A single glutamate stood out among the many lysines and arginines at the binding site on the target, a helix-turn-helix domain protein. The site spanned helices, loops and strands, and a 64-residue minibinder lay against it with two helices. All structures and binding outcomes described here were predicted by computer, and none was measured.

Target sequence: MRREWTKDEETYMYRRYLNQSVKTTAKFLNRSISSVKHKARKMGLNHYYGERISAKTLAKCFHSDISVIVRWIDKYDLPCKKVKLKNQTRYLIDVAEFWKWAENHKEIINWKKYERETLFPEPSWICYEWKKDNGKPERHGNKITDFEKLSIKNMLRKGMSNKEIAKEIHRTYEATKHITKTVFC

Starting binder sequence: GETIKQRAERILERMIDTLEEMGEVKEEAKEEGVSEEAQDIMLVAFDDLIDSADTVVDLIDELS

Co-folded model of the target and the binder:
């Protein structure tokens, strides 16, 4: 059940959302990041819209380390502007140029890690790419947890197939087959 | 008395007010034709303050 938005909360969004991170806004309002982003979209507020952002901020939008963005710049020619500071260099990326570049580099980007609705305006094709990557296993190679073992046991008791279970736990079919053979032992 | 958490929350509010003013100054700099290099440095400073504010949010969570 969703908590309704008050006039005061909406006023805060109008004044501050574009000048601070979604994380900071969510903390101040005591709301989830998802709730704040959804409300901002309905209010017509675009975070970092039409401006240059740092490589660090872009990496945050993909829940990734800055090294991923640097690789996109160095290896895959992501357009950027270098800002020379006294003891360091920073990279600024124009969001519109990012999307244009990304359209031609869709296959090297892990869209499952992209935080939807953080880079406005989003292109029409993003929904398809995001959904396509949803089926890729995220936990390939990770150790199975005790909680995960319990969940798999329950799925097996419900009659779910190894393919269905693999999708649910975000692991490969091969890894899931191994796990389901051993989970009751 | 005022707790350390309350002090951190007040600090965060001041950082947010500063970010709002920096945004205004950045837009004015564009309108006045301040050099592109200066505008880029302003953007870096703005982005760094956003990161610092997020760190203060983490501090407040730790104090909770």
């Amino acid at each position: 059940m969703r908590r309704e938005w008050t006039k005061d909360e909406e006023t805060y969004m109008y004044r501050r959302y574009l000048n601070q991170s979604v994380k900071t806004t969510a903390k101040f309002l005591n709301r989830s990041i998802s709730s704040v982003k959804h409300k901002a979209r309905k209010m017509g507020l675009n975070h970092y819209y039409g401006e240059r952002i740092s490589a660090k901020t872009l990496a945050k939008c993909f829940h990734s380390d800055i090294s991923v963005i640097v690789r996109w710049i160095d290896k895959y020619d992501l357009p950027c502007k270098k800002v020379k500071l006294k003891n360091q260099t920073r990279y600024l990326i124009d969001v519109a140029e990012f999307w244009k570049w990304a359209e031609n580099h869709k296959e090297i980007i892990n869209w499952k890690k992209y935080e939807r609705e953080t880079l406005f305006p989003e292109p029409s094709w993003i929904c398809y790419e995001w959904k396509k990557d949803n089926g890729k296993p995220e936990r390939h190679g990770n150790k199975i947890t005790d909680f995960e073992k319990l969940s798999i046991k329950n799925m097996l008791r419900k009659g779910m197939s190894n393919k269905e279970i693999a999708k649910e736990i975000h692991r490969t079919y091969e890894a899931t087959k191994h796990i389901t053979k051993t989970v009751f032992c | 008395g005022e707790t350390i958490k309350q002090r951190a929350e007040r600090i965060l509010e001041r950082m947010i007010d500063t970010l709002e003013e920096m945004g205004e100054v950045k837009e004015e700099a564009k309108e006045e034709g301040v050099s592109e290099e200066a505008q880029d440095i302003m953007l870096v400073a703005f982005d760094d303050l956003i990161d610092s504010a997020d760190t203060v949010v983490d501090l407040i969570d730790e104090l909770s």

The binder's first helix faced the target's Arg15 and Arg16. Its second ran from the target's Lys81, Val83 and Leu92, past Ser54 and Thr57, to Lys23 and Lys27. Each mutant carried replacements in the binder and was compared with the running best, initially the starting design.

The replacement D47Q was expected to enhance affinity. In the second helix, Asp47 had hydrogen-bonded to the target's Ser54 and Thr57. Gln47 kept those bonds, added others to the backbone of Arg52 and Ser54, and packed against Ile53 and Ser54. Glutamine is longer than aspartate and can donate as well as accept hydrogen bonds, which probably suited the exposed strand. This mutant became the running best.

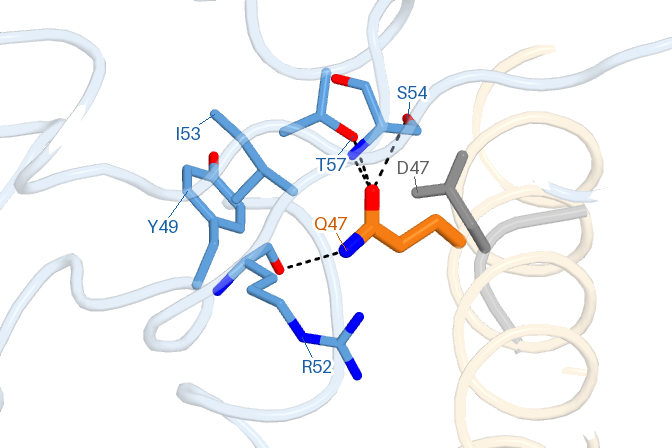
D47Q near the target's Arg52, Ile53, Ser54 and Thr57, with the old side chain gray, the new one orange and target residues blue. The close-ups each come from a single predicted structure, whose polar contacts are dashed; only those that persist from model to model count as bonds in the text.

A53L scored far below the running best. Ala53, in the binder's second helix, had only grazed the target's Thr24, and with leucine there no reliable binding pose emerged. The larger side chain may have lacked room, although so faint a contact offered little explanation.

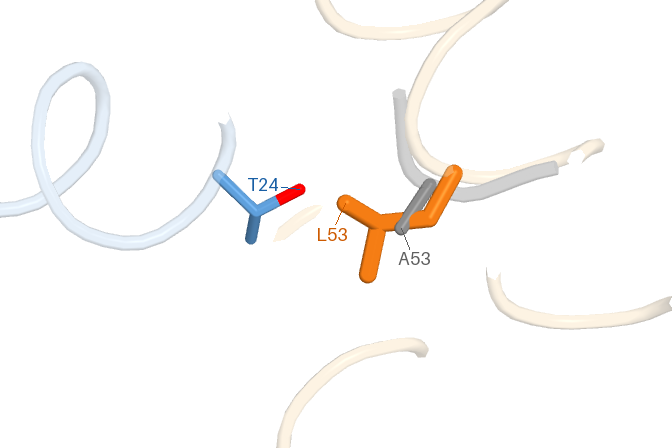
A53L overlaid on the earlier pose, beside the target's Thr24.

Together, L12H, L19S and D48S were expected to hurt greatly, and the binder could not be placed with confidence. The two first-helix leucines had hardly reached the target, so they may have served the binder's own core, where polar groups fit poorly. Serine also could not reproduce Asp48's salt bridge to the target's Arg90.

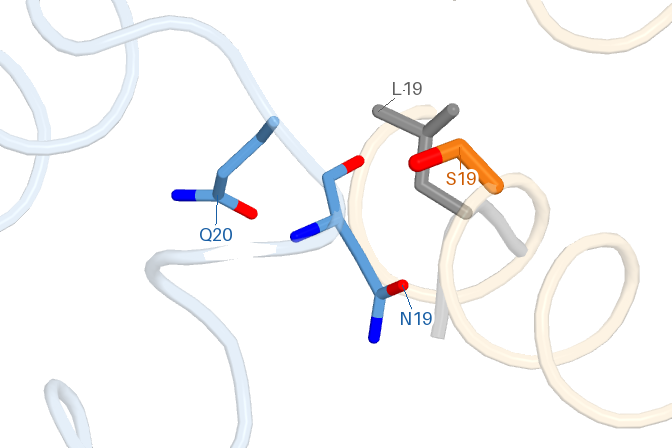
L19S overlaid on the earlier pose, near the target's Asn19 and Gln20.

On its own, L43E was expected to reduce affinity sharply. Leu43, in the second helix, had rested against the target's Arg52 and Leu92, whereas the mutant had no dependable pose. Although an arginine was nearby, this spot apparently needed nonpolar packing more than another negative charge.

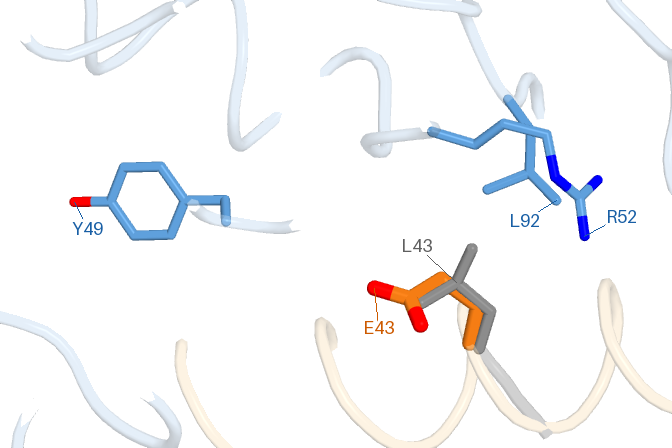
L43E overlaid on the earlier pose, among the target's Tyr49, Arg52 and Leu92.

The mutant combining E13D, D51E and D54L scored far lower, and its placement was uncertain. Glu13 had just brushed the target's Phe28, while Asp51 had paired with Lys56 and Lys60. Asp54 had hydrogen-bonded to Ser21 and Thr24 and formed a salt bridge with Lys60. Leucine can make neither kind of bond, so D54L was a plausible cause, though it was not tested alone.

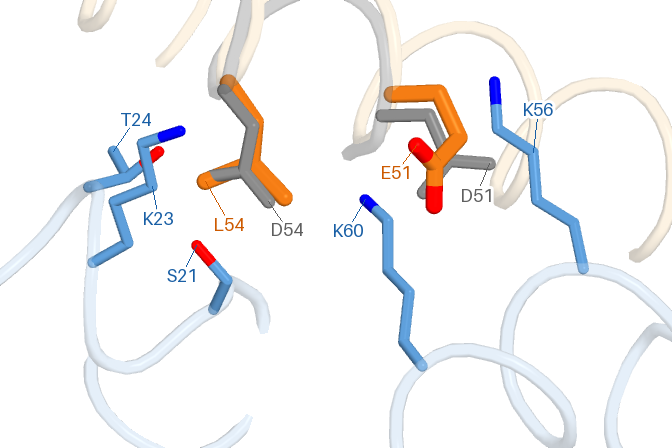
D54L and D51E overlaid on the earlier pose, with the target's Ser21, Lys23, Thr24, Lys56 and Lys60.

I16L, D17F and V44Y were jointly expected to hurt. Leu16 kept Ile16's packing on the target's Gln20 and Thr24 but lost Arg16 and Phe28, and Phe17 gave up the salt bridge to Arg16. Tyr44 exchanged the target's Val83 and Leu92 for Ser54 and Leu85, while the binder's Asp48 lost its pairing with Arg90. The aromatic rings seemingly did not repay these losses.

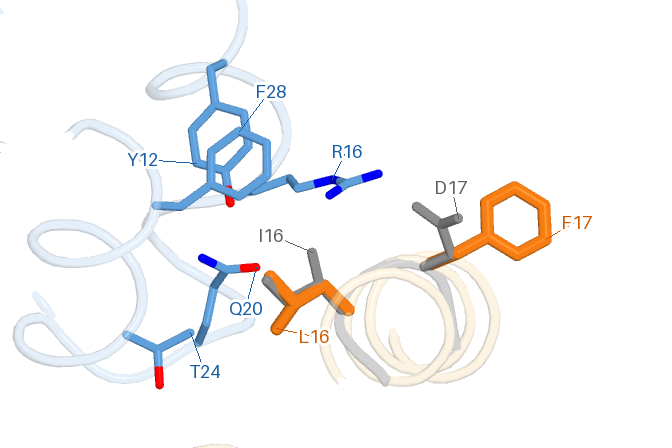
I16L and D17F near the target's Arg16, Gln20, Thr24 and Phe28.

With D40L and F46H, both in the second helix, the mutant scored far above the running best and took its place. Leu40 still packed on the target's Lys81, Val83 and Leu92, but lacked Asp40's salt bridges to Arg52 and Lys81. His46 preserved Phe46's packing on the target's Asn19 and added a hydrogen bond to its backbone. That bond, which a phenyl ring cannot form, may have contributed, but the two replacements were not separated.

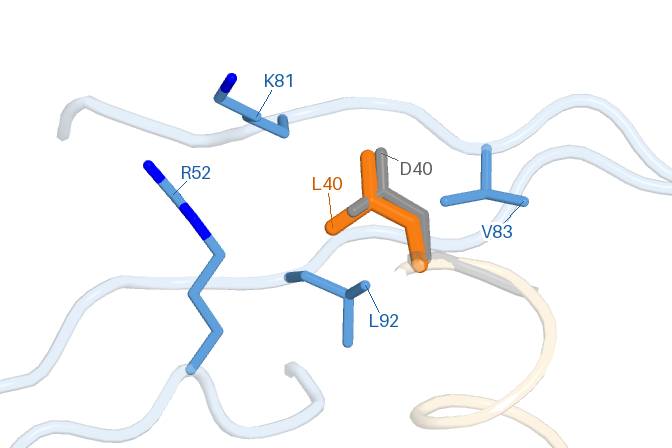
D40L beside the target's Arg52, Lys81, Val83 and Leu92.

V44F, D48Q and I50W were expected to reduce affinity severely, and gave no trustworthy pose. Val44 had fitted against the target's Val83, Arg90 and Leu92, and Ile50 against Gln20 and Ser21. Large rings may have crowded both places, while neutral glutamine removed Asp48's charge pairing with Arg90.

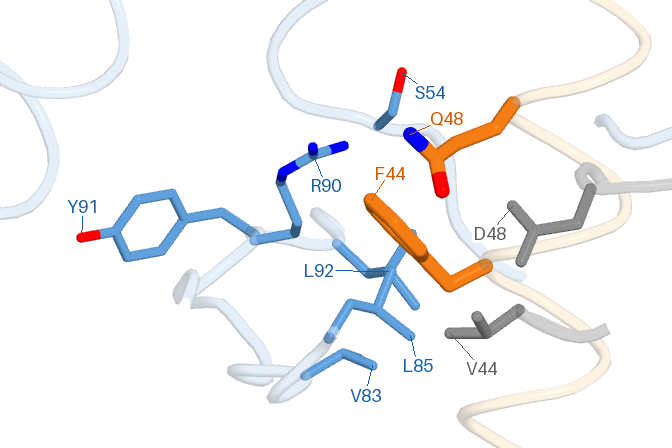
V44F and D48Q near the target's Val83, Leu85, Arg90 and Leu92.

The pair I41N and H46N also scored far below the running best, leaving the binding pose unresolved. Ile41 had lain at the fringe of the target's Val83 and Leu85, and His46 had engaged Asn19. Asparagine is a poor helix former and is shorter than histidine, so either helix stability or reach could have suffered.

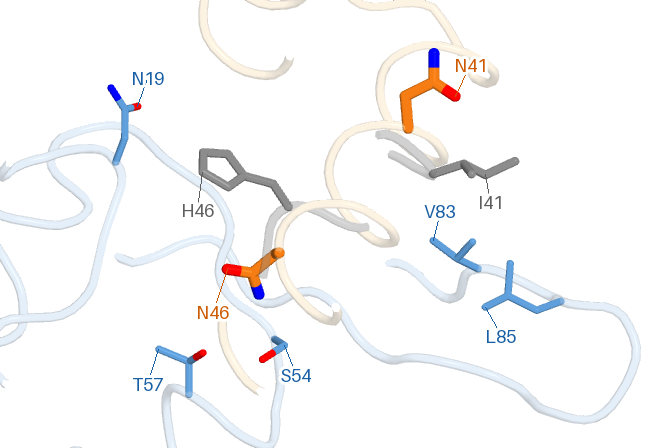
I41N and H46N overlaid on the earlier pose, with the target's Asn19, Val83 and Leu85.

E37Q was expected to hurt badly. Glu37, in the second helix, had made only glancing contact with the target's Val83 and Lys84, yet the mutant could not be positioned reliably. The contacts did not explain this, though weaker attraction to a positive surface was one possibility.

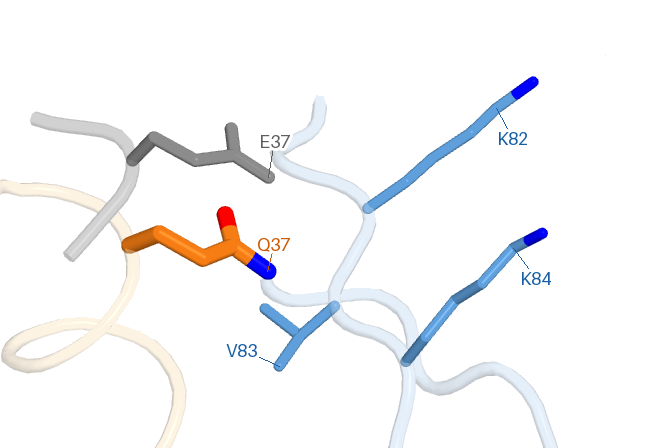
E37Q near the target's Lys82, Val83 and Lys84.

For I16V, E20Y and L40R together, affinity was expected to fall. Val16 gained a backbone hydrogen bond to the target's Arg16 but no longer packed on Thr24, and Tyr20 lost the salt bridges to Arg15 and Arg16. Arg40 retained its packing but brought positive charge close to the target's Arg52 and Lys81, and the binder's Glu36 lost its salt bridge to Lys81. Repulsion was a likely contributor.

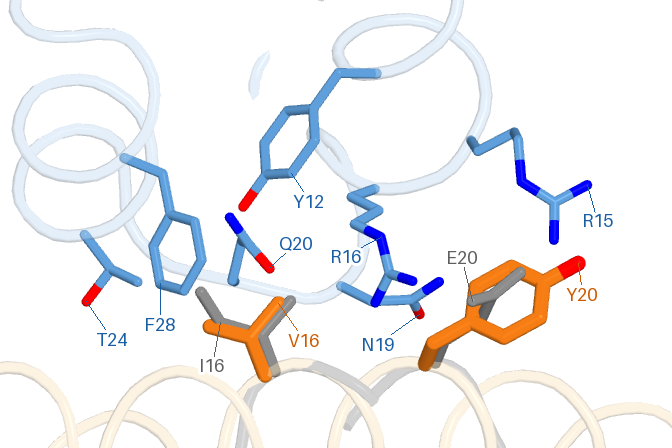
I16V and E20Y near the target's Arg15, Arg16, Gln20, Thr24 and Phe28.

The mutant bearing E13R, A53V and D58Y scored far below the running best, and the binder shifted. Arg13 left the target's Phe28, Val53 met Arg15, and Tyr58 lost Asp58's salt bridge to Lys23. The binder's Ile16 moved to the target's Lys7, Glu10 and Thr11. Removing two acids while adding a base may have loosened the original arrangement.

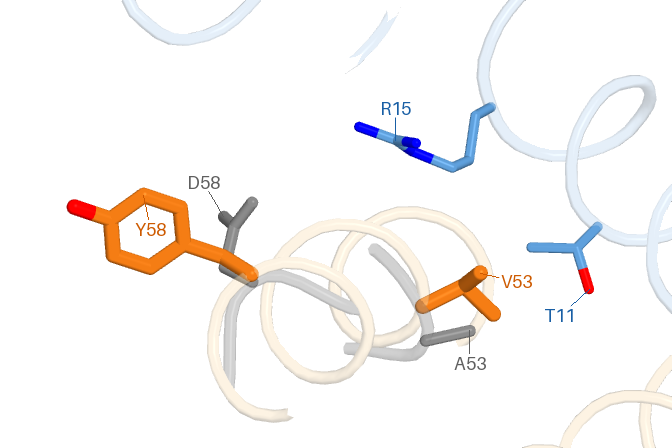
A53V and D58Y with the target's Thr11 and Arg15, the earlier binder overlaid on the new pose.

L40D, V44I and E62A were expected to help, and this mutant became the running best. The restored Asp40 again formed salt bridges with the target's Arg52 and Lys81 while keeping its packing. Ile44 touched the same residues as valine had, and the binder's Ile41 regained Leu85. Position 62 had no steady target contact before or after. Charge pairing and slightly fuller packing could both have contributed. Leucine at 40 was evidently dispensable, which hinted that His46 had mattered in the earlier gain.

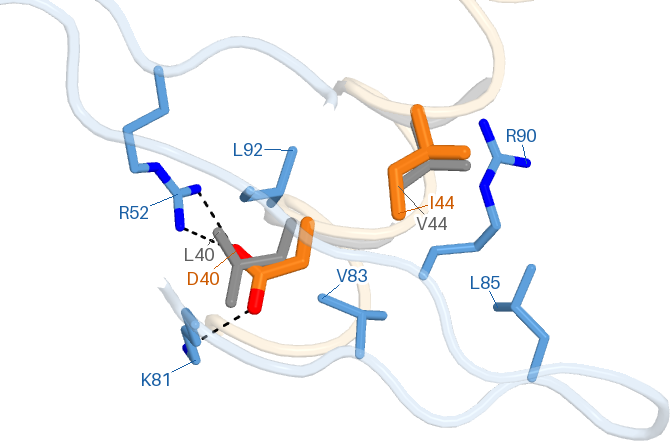
L40D and V44I among the target's Arg52, Lys81, Val83, Arg90 and Leu92.

E20L scored about level with the running best and was not carried forward. In the first helix, Leu20 kept Glu20's packing on the target's Arg15 but lost the salt bridges to Arg15 and Arg16. These ion pairs apparently added little, perhaps because water competed for them.

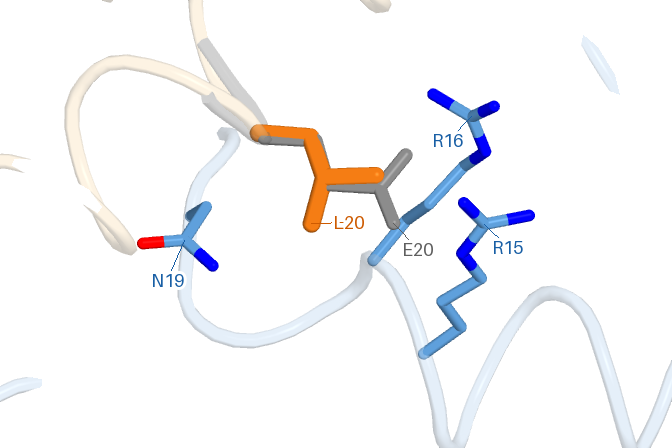
E20L near the target's Arg15, Arg16 and Asn19.

D58W was expected to reduce affinity greatly. Asp58, late in the second helix, had paired with the target's Lys23, whereas Trp58 found no steady partner. The binder shifted, and its first helix lost packing on the target's Arg16, Gln20 and Phe28. As with the mutant containing D58Y, this suggested that a small acid here helped hold the pose.

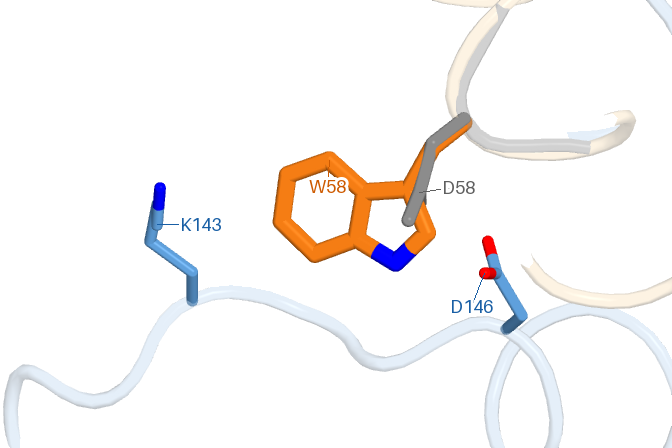
D58W with the target's Lys143 and Asp146, the earlier binder overlaid on the new pose.

The best design overall carried V44I, F46H, D47Q and E62A, with position 40 back at aspartate. It scored far above the start, and its interface was predicted with confidence.

Final binder sequence: GETIKQRAERILERMIDTLEEMGEVKEEAKEEGVSEEAQDIMLIAHQDLIDSADTVVDLIDALS

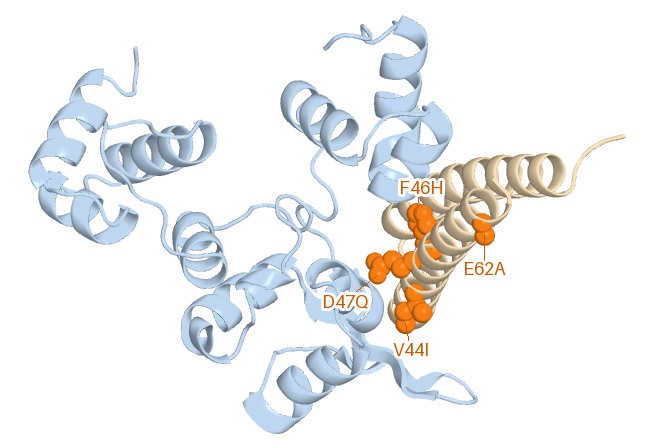
The final complex, with the target pale blue, the binder pale orange and side chains differing from the start as orange spheres.

For this target, the predictions favored an acidic second helix with a compact nonpolar patch. Binder Leu43 and Ile44 covered the target's Leu92 and its neighbors, Gln47 bonded to the strand at Arg52 and Ser54, and His46 reached the backbone of Asn19. Aspartates at binder positions 40, 48, 51, 54 and 58 met the target's lysines and arginines, although position 40 also tolerated leucine. On the first helix, Ile16 supplied packing, and the charge at 20 appeared optional.

The clearest things to avoid, each tested alone, were glutamine at binder position 37, glutamate at 43, leucine at 53 and tryptophan at 58. Evidence from combined replacements also argued, less firmly, against aromatic rings at 44 and 50, loss of the acids at 48 and 54, and positive charge at 40.